# Reshaping a minibinder against S-adenosylmethionine decarboxylase proenzyme

The starting design was a helical minibinder of 85 residues that rested its second and third helices against the target, S-adenosylmethionine decarboxylase proenzyme. Every structure here, and every gain, loss or tie, was estimated by computation rather than measured.

Target sequence: MEYSTFGRHVAVDTWGVEFELLNDAQFLEAQLVEAAEACGATVMSVQSKQFEPQGATVLVLLSESHLSIHTYPERGFAAIDCYTCGETVDPQLAIDYLVSVLKPKKTYAKKLIRGLGELQVESPKCKLAELV

Starting binder: GSVESKRLRVDEFVDIFVANGYVLEENRELERRYAVAQDKKRSGYARLAQVKKVARIFYIVNGLSQERLEKAEEFAEYVLRRYGQ

Co-folded model of the target and the binder:
């Protein structure tokens, strides 16, 4: 069952990521594009910024909404979020791709179901049912 | 053997890759999910470009060498030729 406003939004904090990965906006841009494509999303445009003395932000506009990362290499930390509209594209796959590439030592995540009224935080134990 | 083609389903090729050592058993379900995601037209049948994309995702995610990726791509071509595309 799909509403025109239905969407899934995953936010994840990653800790313990290698400095060199997080301080390379060009690498991160390539990996976010790959993550979007890996989950079946359509990339519309990309904007990235390499900050001084360190840190990067990458924003990927998807026809299904967006994928983004903000990094703090000196802390080994990155904040990642992916929001996709509809039932076809699952943002968790993009997040899983990025987690596998960044190889953080620890992650914290929440998933929101949007567009059905009150925001619903999705239980981790219901993940398998979402992929039908 | 017979050369008669039959079409390979998107979710079946991952099992063949697992059986032949190109995908680790613990990654079977994750790779199936990526394979389904690559079927943007929802045809249900594997196509060479899709299989190669999933193989590339697997190697990127697991940090495997370019040589092993090339072998997996060659294997993808073999499987799809045998099963038709």
């Amino acid at each position: 069952m799909e509403y025109s406003t239905f969407g899934r939004h995953v936010a994840v904090d990653t800790w313990g990521v290698e400095f060199e990965l997080l301080n390379d906006a060009q690498f991160l841009e390539a990996q976010l594009v790959e993550a979007a494509e890996a989950c079946g999303a359509t990339v519309m445009s990309v904007q990235s910024k390499q900050f001084e003395p360190q840190g990067a932000t990458v924003l990927v506009l998807l026809s299904e909404s967006h994928l983004s990362i903000h990094t703090y290499p000196e802390r080994g930390f990155a904040a990642i979020d992916c929001y996709t509209c509809g039932e076809t594209v699952d943002p968790q796959l993009a997040i899983d791709y990025l987690v596998s590439v960044l190889k953080p030592k620890k992650t914290y995540a929440k998933k929101l179901i949007r567009g059905l009224g009150e925001l619903q935080v999705e239980s981790p134990k219901c993940k398998l049912a979402e992929l039908v | 053997g017979s050369v008669e083609s039959k079409r390979l389903r998107v979710d079946e090729f991952v099992d063949i890759f697992v059986a032949n050592g190109y995908v680790l058993e613990e990654n079977r379900e994750l790779e199936r999910r990526y394979a389904v995601a690559q079927d943007k037209k929802r045809s249900g049948y594997a196509r060479l470009a899709q299989v190669k994309k999933v193989a590339r995702i697997f190697y990127i995610v697991n940090g495997l060498s370019q040589e092993r990726l090339e072998k997996a791509e060659e294997f993808a071509e073999y499987v799809l030729r045998r099963y038709g595309q």

On the binder's helix 2, R33 formed a salt bridge with target D90 and leaned on target L93. Its neighbor Y34 lay against the target's A38 and L93 and hydrogen bonded to the backbone of L93 and Y97. Binder A37 met target C39, binder Q38 hydrogen bonded to the backbone of target E37 and A38, and K40, in the following loop, rested on target G40.

On helix 3, binder K53 and R56 both paired with the negative charge of target E34. Binder I57 and I60 supplied nonpolar contact with target A38 and Y97, respectively.

## Helix 1 and a loop outside the contact surface

The first variant combined E to L at position 12, in helix 1, with R to T at position 47, in a loop. Neither original residue had a lasting contact with the target. The result was a predicted gain, and this variant became the baseline, the best design so far and the one on which further replacements were made.

L12 and T47 also stayed off the target. Elsewhere, binder V61 settled against target L128, and binder R56 lost its salt bridge to target E34. These shifts did not clearly explain the gain.

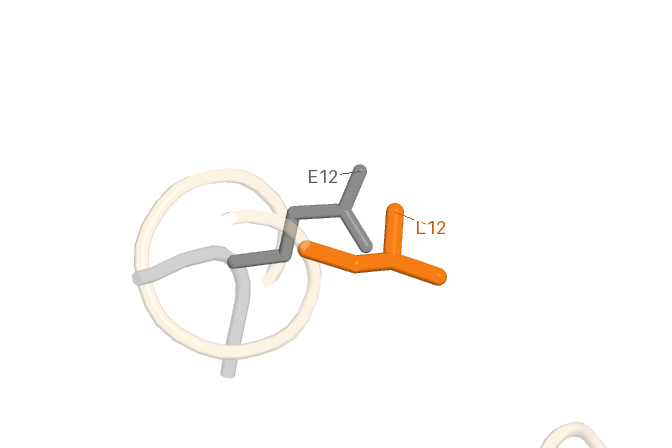
E to L at binder position 12, with the old side chain gray and the new one orange; target residues, blue in close-ups, are too distant to appear here. The close-ups each come from a single predicted structure, whose polar contacts are dashed; the text follows the consensus of the predictions, so the two can differ.

## Helices 2 and 3 and their flanking loops

The next variant carried N to L at position 27, R to E at position 33 and N to H at position 62. N27 had hydrogen bonded to target K127, R33 had engaged target D90 and L93, and N62 had grazed target L131. It ranked far lower than the baseline and was dropped.

No reliable binding arrangement emerged. A glutamate near target D90 would turn an attraction between charges into repulsion, and leucine has no side-chain group for hydrogen bonding. Either could have contributed, but the three replacements were not separated.

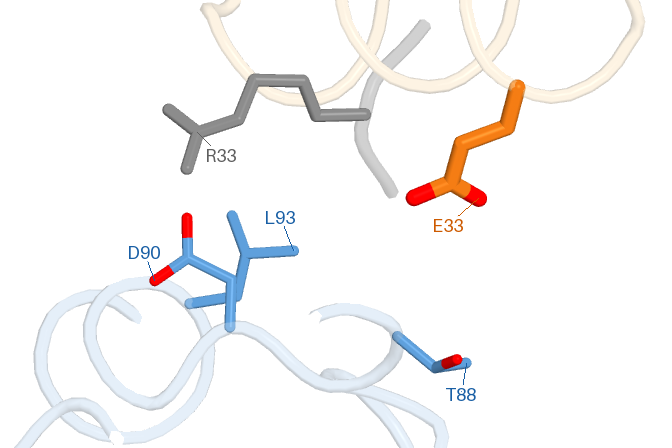
R to E at position 33, with the variant laid onto the earlier design's pose beside target T88, D90 and L93.

On helix 3, I to K at position 57 replaced a side chain nestled against target A38 and Y97. Predicted affinity fell sharply, so isoleucine stayed. The variant could not be placed on the target with confidence. A methyl group and an aromatic ring make a largely nonpolar seat, and burying lysine there probably meant stripping water from its charge with too little in return.

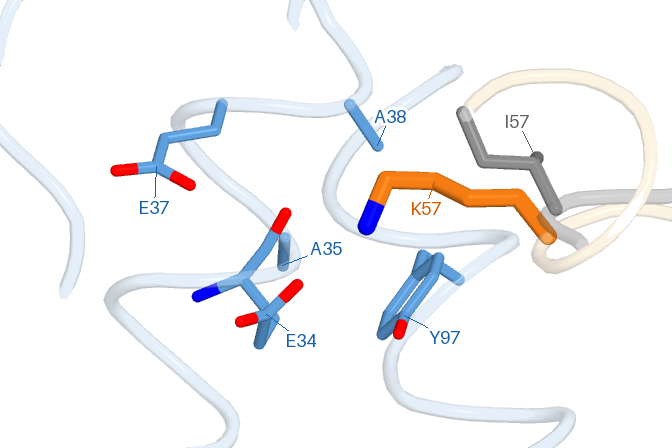
I to K at position 57, overlaid on the earlier pose, with target E34, A35, E37, A38 and Y97.

E to P at position 26 altered a loop residue that only brushed target K127. This variant was far inferior by the score and was discarded, with its position on the target left uncertain. So faint a contact seemed unlikely to account for the loss. Proline restricts the backbone and removes an amide hydrogen, and it may have distorted the loop leading into helix 2.

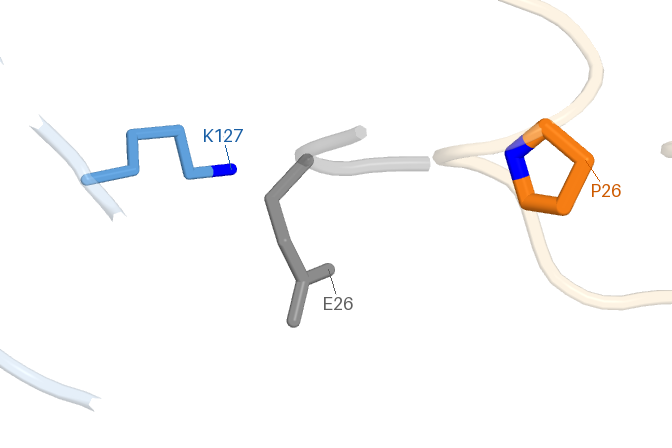
E to P at position 26, superimposed on the earlier pose near target K127.

A to V at position 37 added two methyl groups to the helix 2 residue that sat against target C39. A large predicted loss followed, and alanine was retained. The model found no convincing way to seat the variant. The helix probably approached the target too closely here to admit a branched side chain, and valine is also less comfortable in a helix than alanine.

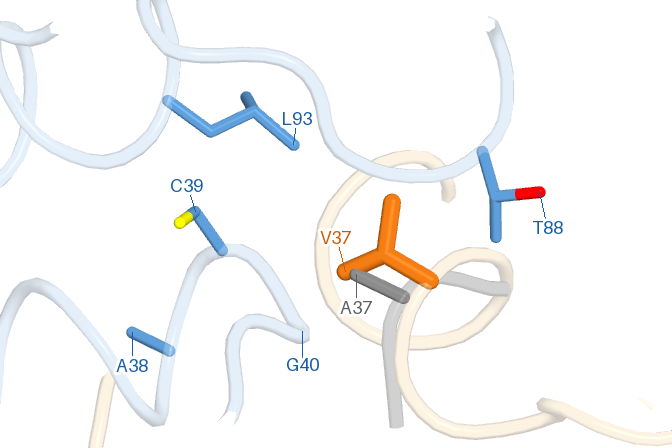
A to V at position 37, among target A38, C39, G40, T88 and L93.

In the same helix, E to S at position 31 changed a residue with no persistent partner on the target. The variant ranked higher and became the baseline.

The serine found no partner either. However, binder Y34 recovered the hydrogen bond to the backbone of target Y97 seen in the starting design, and binder V61 exchanged its contact with target L128 for a backbone hydrogen bond to target K127. The benefit may have come indirectly, through a small adjustment in how the helices sat.

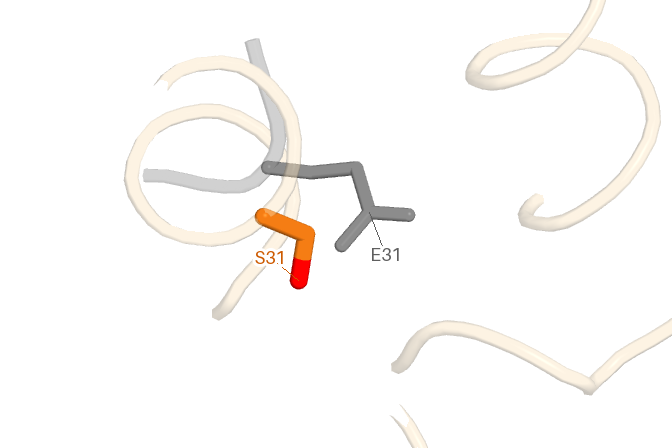
E to S at position 31, with no target residue near enough to draw.

G to D at position 63 put a side chain in the loop after helix 3, where glycine had made no regular contact with the target. Predicted affinity rose, and the replacement was carried forward. D63 formed a salt bridge with target K103, while binder Y34 added packing against target Y97. The likeliest explanation was that the new carboxylate reached a positive charge the binder had previously left unused.

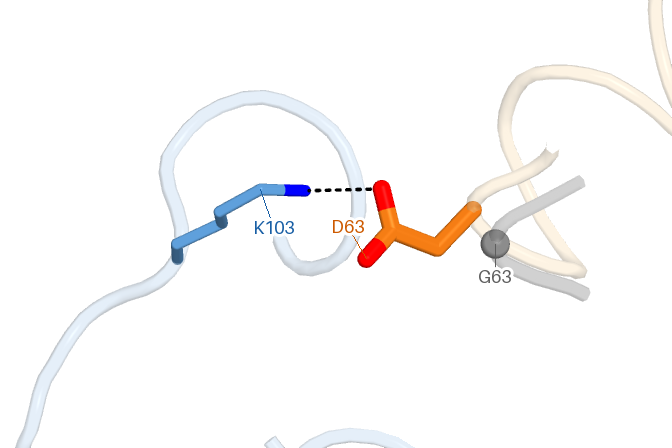
G to D at position 63, next to target K103.

## The face toward target Y97 and C39, and the scaffold around it

Three replacements came together: A to L at position 46, I to V at position 60 and Q to E at position 66. Of the old residues, only I60 had consistently touched the target, at Y97. The combination was superior by the score, and all three entered the baseline.

V60 kept the contact with target Y97 despite being one carbon smaller, while L46 and E66 remained outside the interface. Binder K53 also paired with target E34 again, as it had at the start. Valine was evidently enough for this site, although the gain could not be assigned to any one replacement.

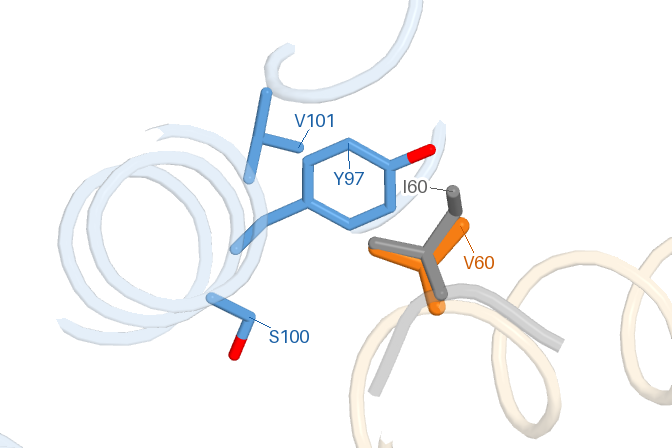
I to V at position 60, facing target Y97, S100 and V101.

R to N at position 9 removed a positive charge from a loop that did not engage the target. The ranking was essentially unchanged, and the baseline kept its arginine. Asparagine made no lasting contact either, consistent with a position that had little bearing on the interface.

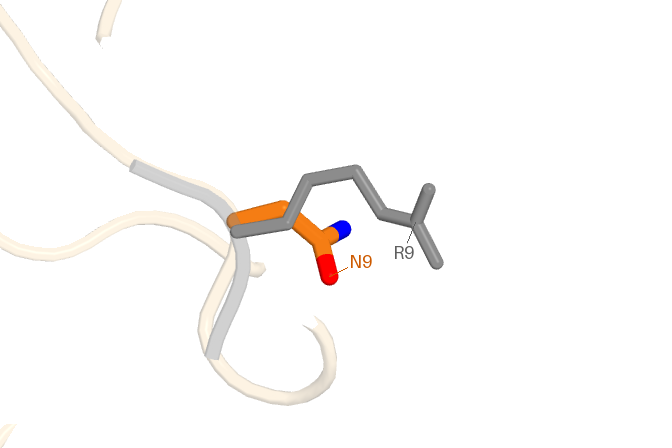
R to N at position 9, with the target too far away to be shown.

A to Y at position 37 put an aromatic ring where the alanine's methyl group met target C39. The variant ranked far below the baseline and was set aside.

Y37 touched target C39, G40 and L93 and hydrogen bonded to the backbone of target T88, but binder Y34 lost its packing against target Y97. A residue can thus collect contacts while the design as a whole suffers. Together with the valine result, this suggested that extra bulk at position 37 disturbed the seating of helix 2.

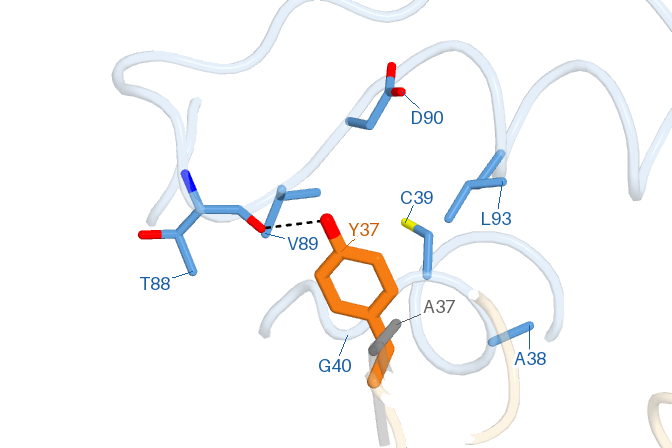
A to Y at position 37, with nearby target residues including C39, G40, T88 and L93.

V to W at position 60 enlarged a side chain that rested on target Y97. Predicted affinity dropped steeply, and valine remained. The tryptophan spread across target Q31, Y97 and V101, while neighboring binder V61 lost its own contact with Y97. Since both isoleucine and valine had been accommodated, the site appeared to suit a compact aliphatic group, with the broad indole ring perhaps displacing the end of helix 3.

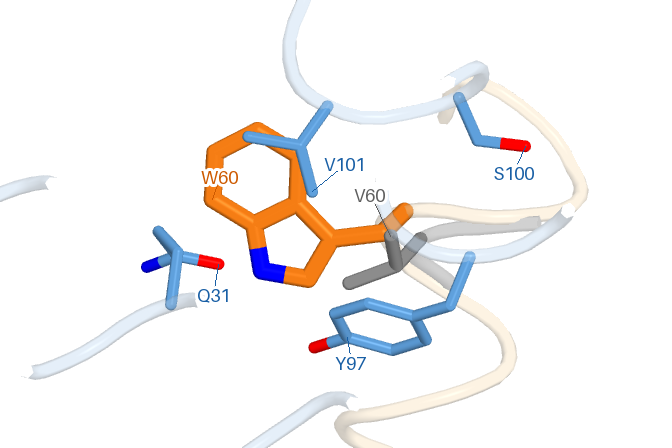
V to W at position 60, beside target Q31, Y97, S100 and V101.

## Surfaces away from the target

D to E at position 15 was paired with E to A at position 74. These residues, in helices 1 and 4, had no sustained contact with the target. The variant came out about level with the baseline and was not adopted. Neither new side chain engaged the target, which probably explained why lengthening one acid and removing another mattered so little.

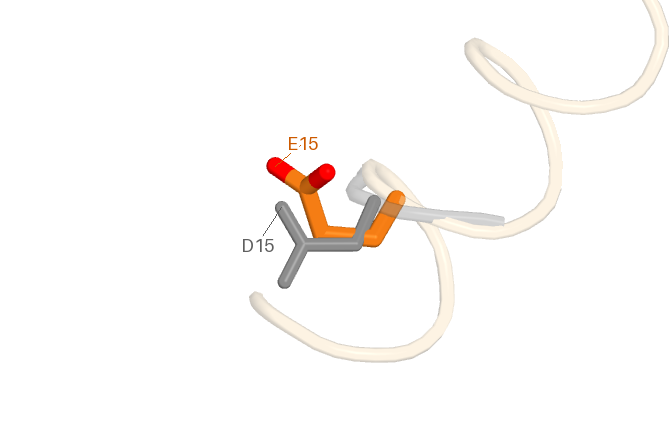
D to E at position 15, without any target residue in drawing range.

E to D at position 29 shortened a helix 2 side chain that had no steady hold on the target. Predicted affinity hardly moved, so glutamate stayed. The aspartate preserved the charge and likewise went without a target partner, leaving little reason for the interface to respond.

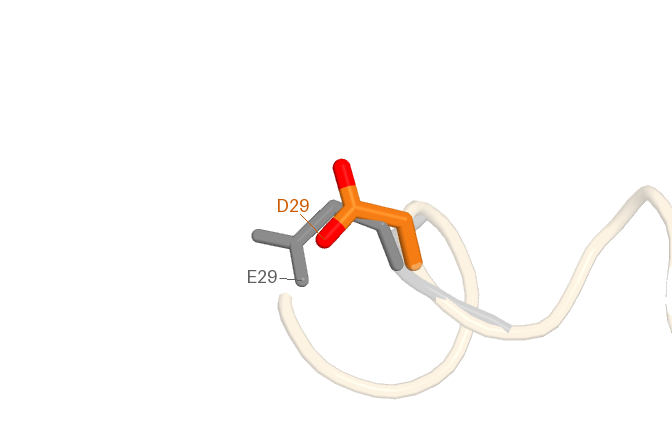
E to D at position 29, where no target residue lies close enough to show.

A broader variant made four replacements: V to I at position 10, L to K at position 24, E to Y at position 26 and E to K at position 73. None of the old residues maintained a target contact in this baseline. Together they produced a predicted gain, and all four were kept.

The new residues also stayed clear of the target, and binder R56 took over from K53 as the partner of target E34. That exchange offered no clear explanation. Still, position 26 had given up its glutamate in a higher-ranking design, supporting the idea that the earlier loss there arose from proline itself.

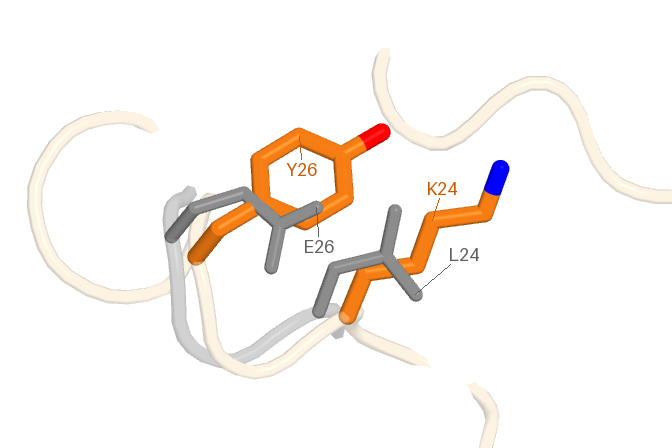
E to Y at position 26 and L to K at position 24, with no target residues close enough to include.

## Helix 2 along target C39, D90 and L93

A to Y at position 37 was then applied to the updated baseline, in which alanine still lay against target C39. The variant was far inferior by the score and was rejected. Tyrosine reached target C39, G40 and L93, this time without the bond to T88, and binder K40 lost a hydrogen bond to target T42. In both backgrounds the ring cost a nearby binder residue a contact, strengthening the case for crowding.

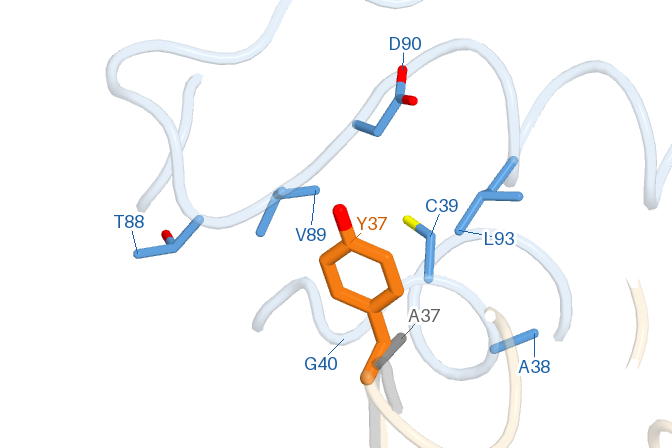
A to Y at position 37, surrounded by target residues including A38, C39, G40 and L93.

R to P at position 33 replaced the arginine that bridged to target D90 and lay along target L93. The predicted loss was large, and the baseline stood. Proline still touched L93, but the salt bridge disappeared, as did the hydrogen bond from binder K40 to target T42. Either the missing charge or proline's disruption of the helical backbone could have been responsible.

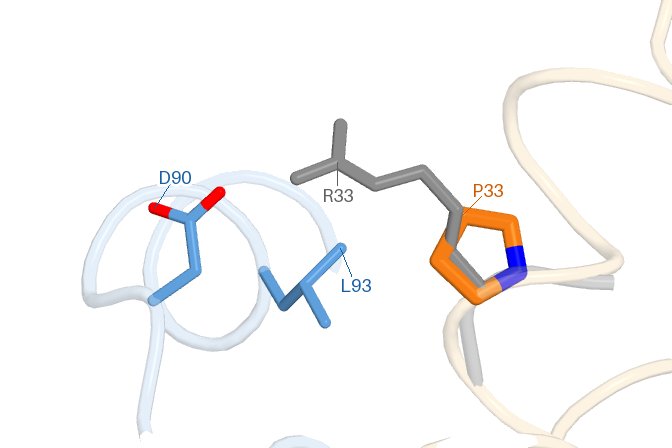
R to P at position 33, opposite target D90 and L93.

R to Q at position 33 exchanged the same arginine, with its contacts to target D90 and L93, for a neutral amide. This variant roughly tied with the baseline, which kept R33.

Glutamine preserved the packing on L93 and made no salt bridge. The bridge therefore seemed dispensable, and the proline result was more plausibly due to a distorted helix. Two replacements that removed the same interaction had helped separate a side-chain effect from a backbone effect.

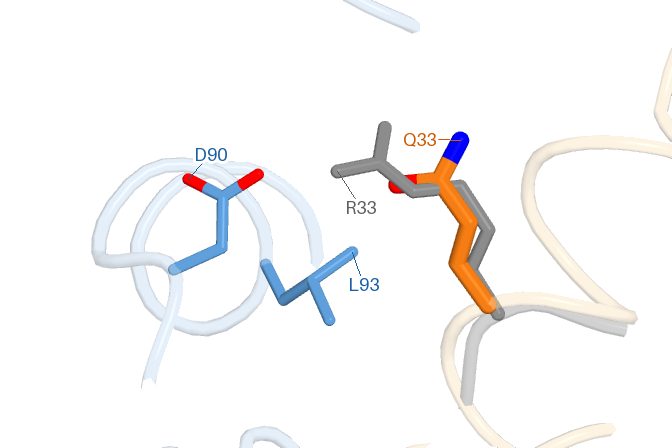
R to Q at position 33, alongside target D90 and L93.

Another variant changed both contact helices, with R to N at position 33, Y to D at position 34, R to K at position 56 and I to T at position 57. On the target, R33 had contacted D90 and L93, Y34 had spanned A38, L93 and Y97, R56 had paired with E34, and I57 had covered A38 and Y97. It ranked far lower and was not carried forward.

There was no dependable model of the bound variant. Replacing Y34 and I57 with smaller, more polar residues probably stripped much of the cover from the target's nonpolar patch, although the individual effects could not be untangled.

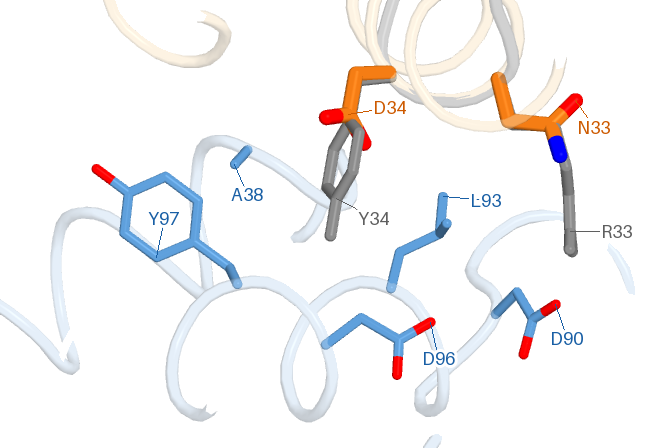
Y to D at position 34 and R to N at position 33, placed on the earlier pose with target A38, D90, L93, D96 and Y97.

L to V at position 30 came with R to A at position 33 and R to N at position 56. L30 had skimmed target L93, D96 and K127, R33 had held target D90 and L93, and R56 had bridged to target E34. Predicted affinity fell, leaving the baseline in place.

V30 no longer reached the target consistently, A33 kept only the contact with L93, and N56 just grazed target E34 and Y97. Binder K53 resumed the bridge to E34, while binder Y34 lost its packing on Y97. Shortening three side chains may have thinned the interface, but no single one could be blamed.

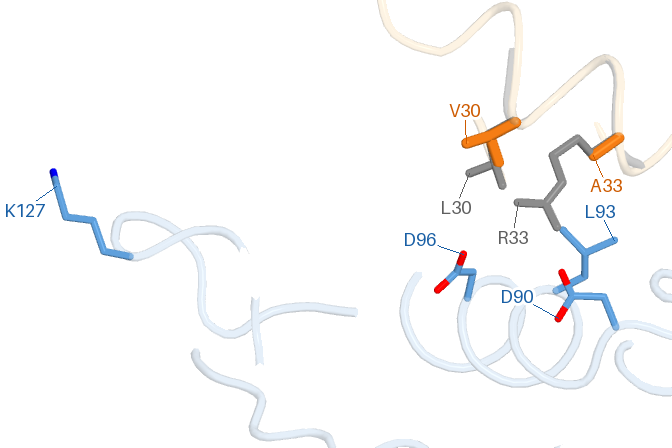
R to A at position 33 and L to V at position 30, near target D90, L93, D96 and K127.

## The interface as a whole

The best design overall was the baseline established by the replacements at positions 10, 24, 26 and 73. It also carried L12, S31, L46, T47, V60, D63 and E66 from earlier variants. It ranked far higher than the starting design, and its interface was predicted with confidence.

Final binder: GSVESKRLRIDLFVDIFVANGYVKEYNRELSRRYAVAQDKKRSGYLTLAQVKKVARIFYVVNDLSEERLEKAKEFAEYVLRRYGQ

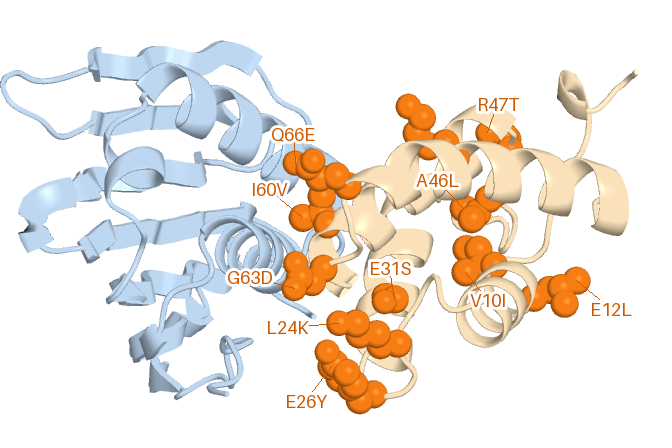
The whole final complex, with the target pale blue, the binder pale orange and the side chains that differ from the start shown as orange spheres.

The predictions favored a binder that covered the target's A38, L93 and Y97 with closely fitting side chains. Binder Y34 supplied an aromatic ring and hydrogen bonds to the target's backbone, supported by nonpolar I57 and compact aliphatic residues at positions 60 and 61. Opposite target C39, the small alanine at position 37 ranked far above both alternatives tried. Binder Q38 and K40 added hydrogen bonds nearby, though neither was varied.

Around that patch, the favored design placed an acid at position 63 for target K103 and a basic residue at position 53 or 56 within reach of target E34. Position 33 was served about equally by arginine and glutamine, both long, helix-friendly side chains able to lie on target L93. The predictions argued against a charge at position 57, added bulk at position 37, tryptophan at position 60, and proline at position 26 or 33, even when a replacement made more contacts of its own.